# Fitting a minibinder to an archaeal thioredoxin-like fold

How can a small protein satisfy a strand's backbone hydrogen bonds while also accommodating the greasy and charged side chains around it? That is the problem at this site on an archaeal thioredoxin-like fold domain-containing protein.

Target: MKISVEVFVSQPSCSGGRMLKKRIKKIEEKYGDKIEIETHEGTDEKTKEYGIDVSPAIVIDKDIRILGLAPSMETLENALKEAGL

Starting binder, 71 residues: MAEVIRLVKKVVGKMEIRIDPKAPYPEEIRFRRRGKRVIVRPLKENVYEVEVDGRSRTVNFEELERIVRSL

The predicted pose of the binder on its target:
């Protein structure tokens, strides 16, 4: 089973959202077949379901929410590892 | 930080990592356990501020684990 990574960014784009997308691309390049990435731009049904009121945000495997700014690569990798990577 | 994420994932499951680079300690791990609101702030290697329902203390990881498991 792939690890679910849901990425939430504003529309129109902000610098935090662009940085997160860049870091997610690096993660995808490194772990490709082990993760499944879904990007949500603007407020959508999933944004409301998770109660996300800030962007950028990441939800990993529905359990780990990272809010406020794009996390460092180290923080991203640690969260993925603990989700099962 | 990785060991705190591992502890909370194992004992609780759900967590929220808040990142605020303007804060003195820019990363917080927040979760609820048995109705209590817990915030963990890594201060430096093996030094954490743990806040439970608004009451804080400074602990090492071993103490943090005991607190989290005992809630």
């Amino acid at each position: 089973m792939k690890i679910s990574v849901e990425v939430f960014v504003s529309q129109p784009s902000c610098s935090g959202g662009r940085m997160l997308k860049k870091r997610i691309k690096k993660i995808e390049e490194k772990y490709g077949d082990k993760i499944e990435i879904e990007t949500h731009e603007g407020t959508d049904e999933k944004t409301k379901e998770y109660g996300i009121d800030v962007s950028p945000a990441i939800v990993i495997d529905k359990d780990i929410r990272i809010l406020g700014l794009a996390p460092s690569m180290e923080t991203l990798e640690n969260a993925l590892k603990e989700a099962g990577l | 930080m990785a060991e705190v994420i591992r502890l909370v994932k194992k004992v609780v499951g759900k967590m929220e990592i808040r990142i605020d680079p303007k804060a003195p300690y820019p990363e917080e791990i927040r979760f609820r356990r048995r109705g209590k609101r817990v915030i963990v702030r890594p201060l430096k290697e093996n030094v954490y501020e743990v806040e439970v329902d608004g009451r804080s203390r400074t602990v090492n990881f071993e103490e943090l684990e005991r607190i989290v498991r005992s809630l």

Every structure and binding outcome here is computed, not measured.

The binder's first strand pairs with target residues D63 to L67, while its first helix meets target N78 and E82. All replacements are in the binder, and each mutant is compared with the working design, the best so far.

## The paired strand and the first helix

Problem 1. Binder M15 rests against target I64 and shares backbone hydrogen bonds with D63 and R65. Will M15D let the binder engage the target more strongly?

Solution. No, far less strongly by prediction, and no reliable complex emerges. Aspartate probably puts a poorly solvated charge against a nonpolar surface.

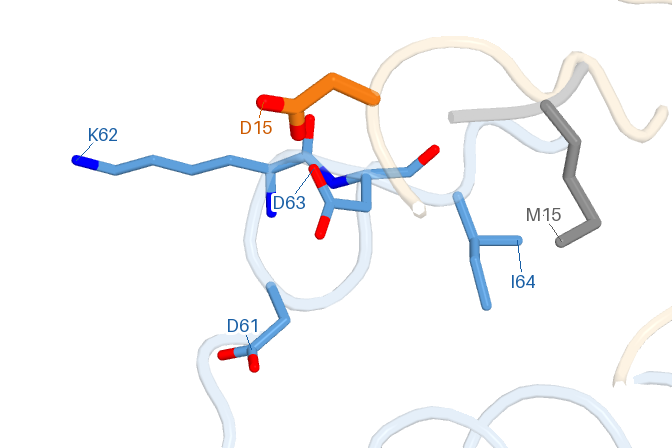
M15D is overlaid on the earlier pose near target D63 and I64, with the old side chain gray, the new one orange and target residues blue. Here and below, any dashes link polar atoms that lie close in one sampled model; the text follows the consensus of the predictions, so the two can differ.

Problem 2. Binder R6 touches target E82, while binder E16 forms a salt bridge with target R65 and contacts L67. Does R6H+E16K damage the interface?

Solution. Yes, binding likely suffers greatly, and the binder's placement becomes uncertain. Lysine may repel target R65, although histidine could share the blame.

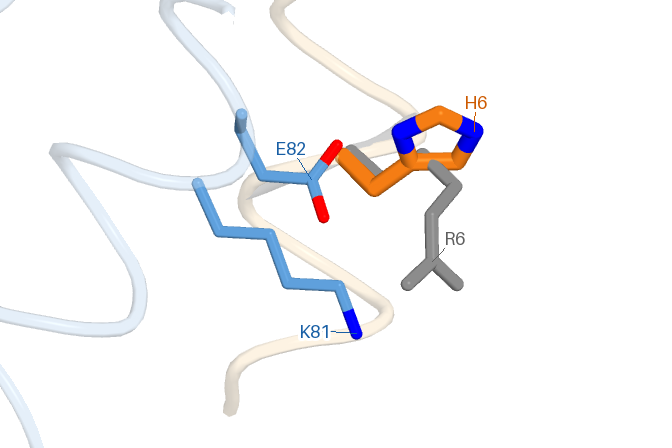
R6H is overlaid on the earlier pose beside target K81 and E82.

Problem 3. Binder I5, in the first helix, leans on target E82. Would I5M make the binder better?

Solution. Probably, yes: predicted binding improves. M5 lies against target N78 and A79, suggesting that a longer, flexible side chain fits this helix better. This mutant becomes the working design.

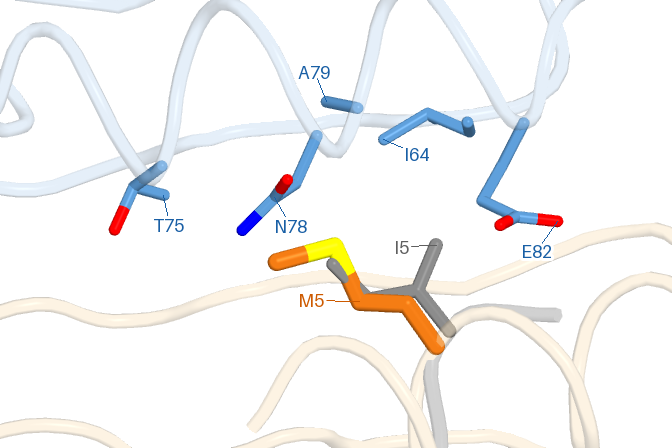
I5M appears with target N78, A79 and E82.

Problem 4. In the paired strand, binder M15 and I17 contact target I64 and I66, respectively. Before M15F+I17K goes on the order sheet, does it hurt binding?

Solution. Yes, predicted binding suffers severely, leaving no dependable arrangement. Burying lysine's charge may be costly, and phenylalanine may crowd the strand, but their effects cannot be separated.

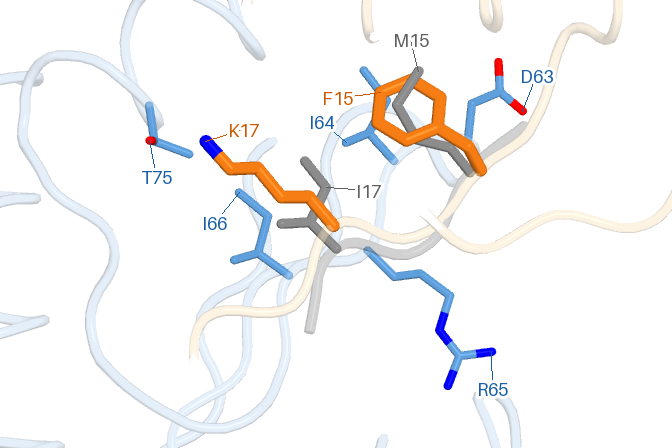
M15F+I17K is overlaid on the earlier pose near target I64, R65 and I66.

Problem 5. Binder E16 pairs with the charge of target R65, and both E16 and binder R18 touch target L67. Is E16I+R18L worth pursuing?

Solution. No, it is predicted to bind worse. Both new residues reach L67, I16 still touches R65, and binder E27 settles against target T75. The salt bridge is gone, however, and nonpolar contact apparently cannot compensate.

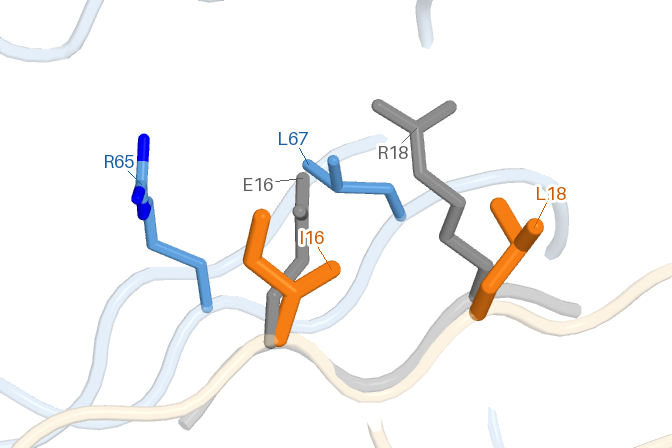
E16I+R18L appears with target R65 and L67.

Problem 6. Binder M5 meets target N78 and A79, and binder I17 lies against target I66. Will M5E+I17K strengthen engagement?

Solution. No, modelled engagement is far weaker, with no trustworthy complex. Both replacements put charge where nonpolar side chains sit, so either may pay heavily for shedding water.

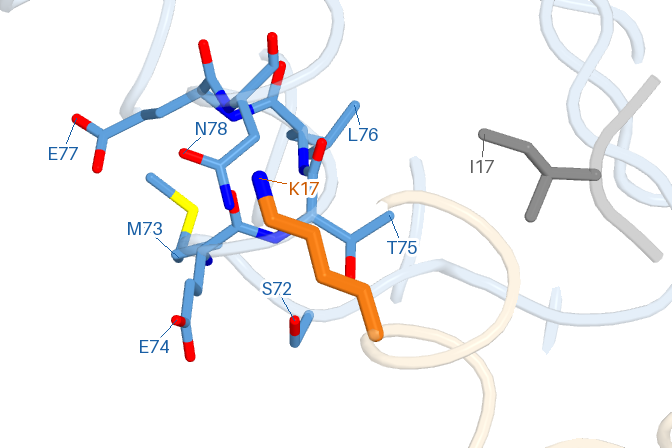
I17K is overlaid on the earlier pose with target S72 through N78.

Problem 7. In the working design, binder R6 and E16 form salt bridges with target E82 and R65, respectively. Does R6K+E16K damage the interface?

Solution. Yes, binding likely suffers badly, and no clear binding mode remains. Because R6K preserves its charge, the reversal at position 16 is the likelier cause, though it is not tested alone.

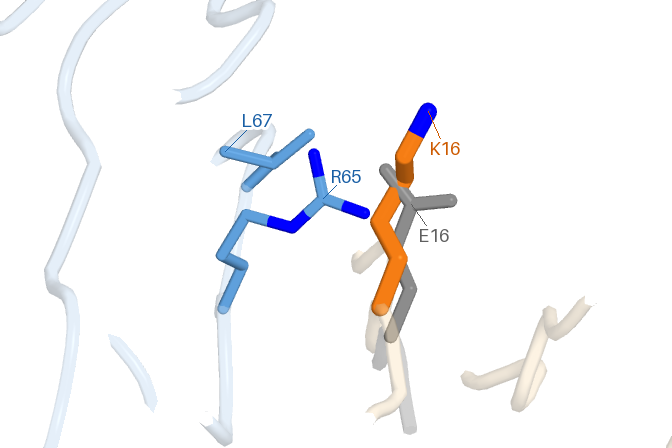
E16K appears with target R65 and L67.

## Beyond the contact surface

Problem 8. Binder E49, in the fourth strand, and E62, in the second helix, make no lasting target contact. Would E49H+E62S make the binder better?

Solution. Probably not; predicted binding looks unchanged. Neither new residue steadily engages the target, which presumably explains the indifference. The working design stays.

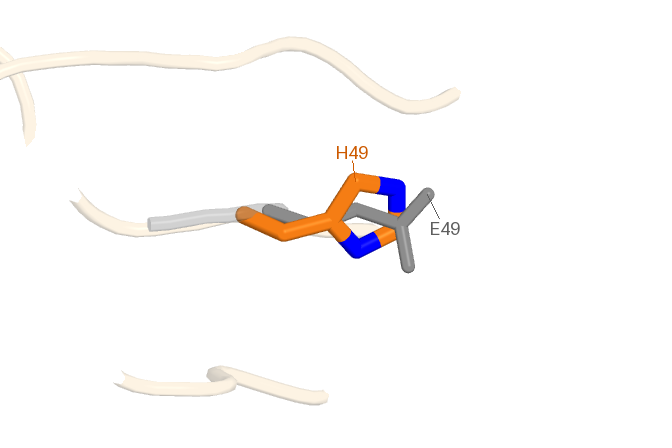
E49H appears with no target residue near enough to draw.

## The strand's two faces and their neighbours

Problem 9. Binder E16 makes its salt bridge to target R65 and, like binder R18, contacts target L67. Before E16D+R18V is ordered, does it hurt binding?

Solution. No, it is predicted to help. D16 keeps the salt bridge and the L67 contact, V18 only grazes L67, and binder I17 gains contact with target I64. Shorter side chains may let the strands settle together, though neither replacement earns sole credit. Both join the working design.

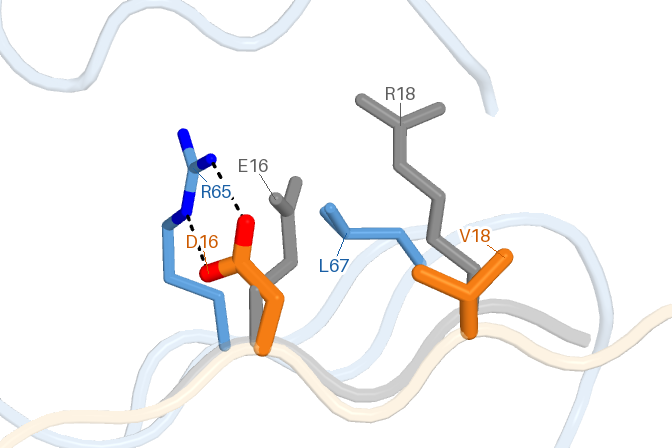
E16D+R18V appears with target R65 and L67.

Problem 10. Binder D16 pairs with target R65, while binder I19 nestles among target I66, L69 and P71. Is D16F+I19R worth pursuing?

Solution. No, computed binding is far worse, and the binder finds no convincing position. Plausibly, it suffers both from losing a salt bridge and from pushing a charge into a hydrophobic patch.

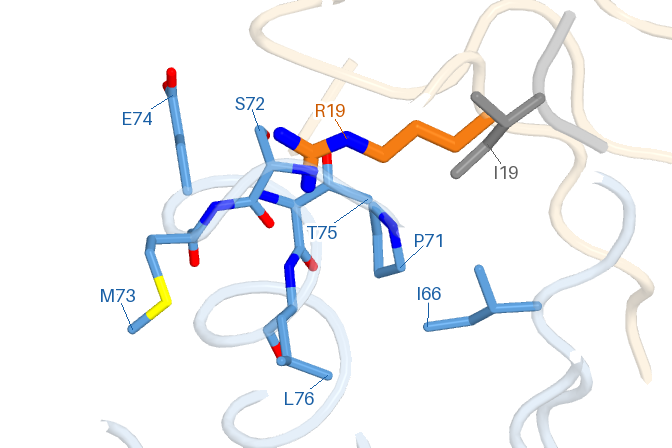
I19R is overlaid on the earlier pose near target I66, P71 and S72.

Problem 11. Binder M5 touches target N78 and A79, and binder I19 touches target I66, L69 and P71. Will M5H+I19R let the binder engage more strongly?

Solution. No, the prediction is much weaker engagement. H5 merely brushes target N78, A79 and E82. R19 keeps the backbone bond to target L67, still meets L69 and P71, and hydrogen-bonds to the backbone of A70. Yet it loses I66 and approaches target R23, so poorer packing and charge repulsion probably outweigh the new bond.

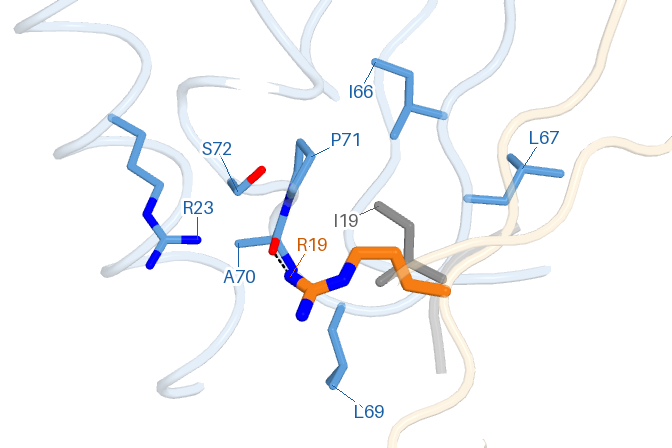
I19R appears with target R23, I66, L69, A70 and P71.

Problem 12. Binder M5 contacts target N78 and A79, and binder E27, in the second strand, hydrogen-bonds to target T75. Does M5T+E27N damage the interface?

Solution. Yes, binding likely suffers heavily. Both shorter side chains may fall short of the target helix, but there is no reliable complex to confirm this.

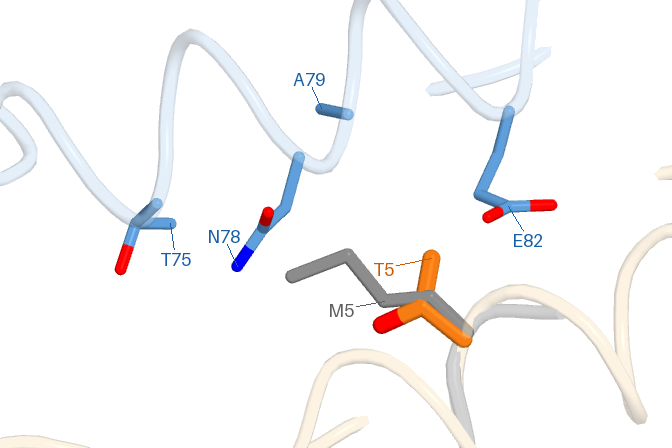
M5T is overlaid on the earlier pose near target T75, N78 and A79.

Problem 13. Binder M15 and I17 both touch target I64, and I17 also meets I66. Would M15F+I17W make the binder better?

Solution. Probably not; it looks far worse in prediction, with no settled binding mode. Both replacements are hydrophobic, so the trouble is probably the size or shape of their rings.

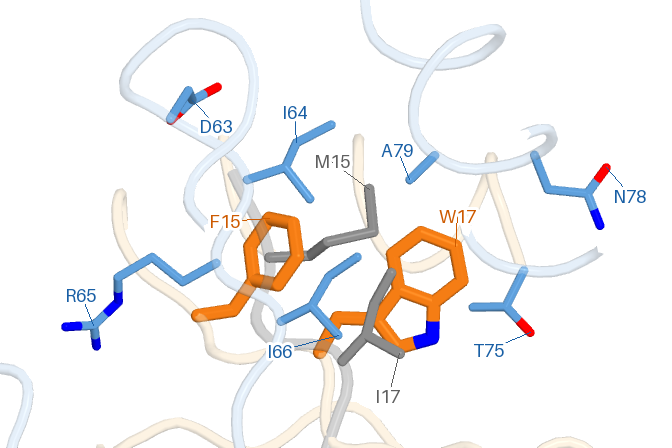
M15F+I17W appears with target I64, I66, T75 and A79.

Problem 14. Binder M15 and I17 cover target I64 and I66. Before ordering M15F+I17K, now alongside D16 and V18, should we expect it to hurt binding?

Solution. Yes, predicted binding again falls steeply, and the complex is ill defined. The altered neighbours apparently do not offset the added bulk and charge.

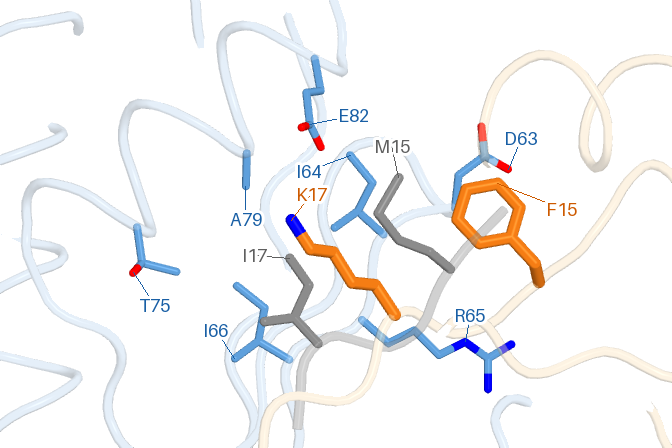
M15F+I17K appears with target I64, I66 and E82.

## The outlying third strand

Problem 15. Binder K36 has no persistent partner on the target. Is K36H worth pursuing?

Solution. Not for binding, which is predicted to stay about the same. H36 also lacks a steady contact, so this position probably matters little to the interface. The working design keeps K36.

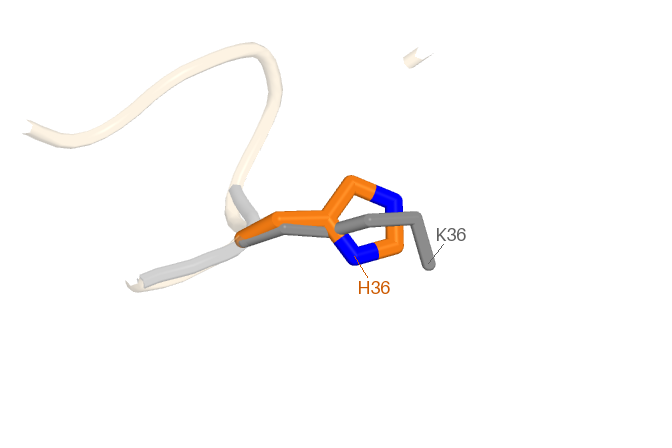
K36H appears with no target residue close enough to show.

## Where the strand meets the target loop

Problem 16. Binder I19 contacts target I66, L69 and P71 and makes a backbone bond to L67, while binder D20, in the following loop, has no stable contact. Will I19V+D20G strengthen engagement?

Solution. Yes, modelled engagement is stronger. V19 adds a backbone hydrogen bond with target L69 and keeps the old contacts except I66. G20 skims L69, and binder M5 loses target A79. The smaller valine and flexible glycine may together let the strand pairing extend, though their shares are unknown. Both are carried forward.

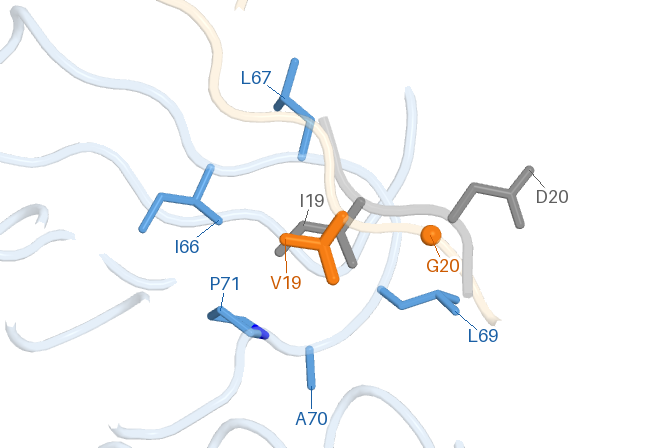
I19V+D20G appears with target I66, L67, L69 and P71.

## The whole interface

The best design carries I5M+E16D+R18V+I19V+D20G. It is predicted to bind far better than the start, with a confidently modelled interface.

Final binder: MAEVMRLVKKVVGKMDIVVGPKAPYPEEIRFRRRGKRVIVRPLKENVYEVEVDGRSRTVNFEELERIVRSL

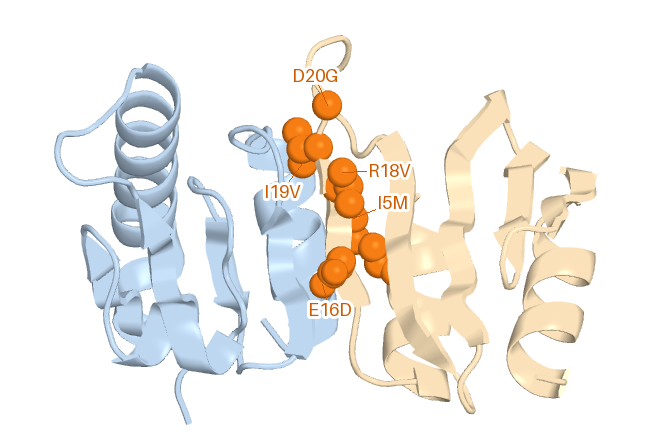
The final complex shows the target in pale blue and the binder in pale orange, with side chains that differ from the start as orange spheres.

The predictions favor a binder strand that hydrogen-bonds to the backbone of target D63, R65, L67 and L69. Binder positions 15, 17 and 19 carry this pairing and suit moderately sized nonpolar side chains, here methionine, isoleucine and valine, covering target I64, I66, L69 and P71. On the strand's other face, they favor an acid at binder position 16 opposite target R65. Valine at 18 and glycine at 20 also fit, each judged only within a pair. In the binder helix, methionine at 5 is preferred beside target N78, while binder R6 pairs with target E82.

The predictions disfavor charge at binder positions 15, 17 and 19, aromatic bulk at 15 and 17, loss of the acid at 16, and polar residues at 5. Apart from M15D, these warnings rest on double mutants, so the blame for any single replacement remains an inference.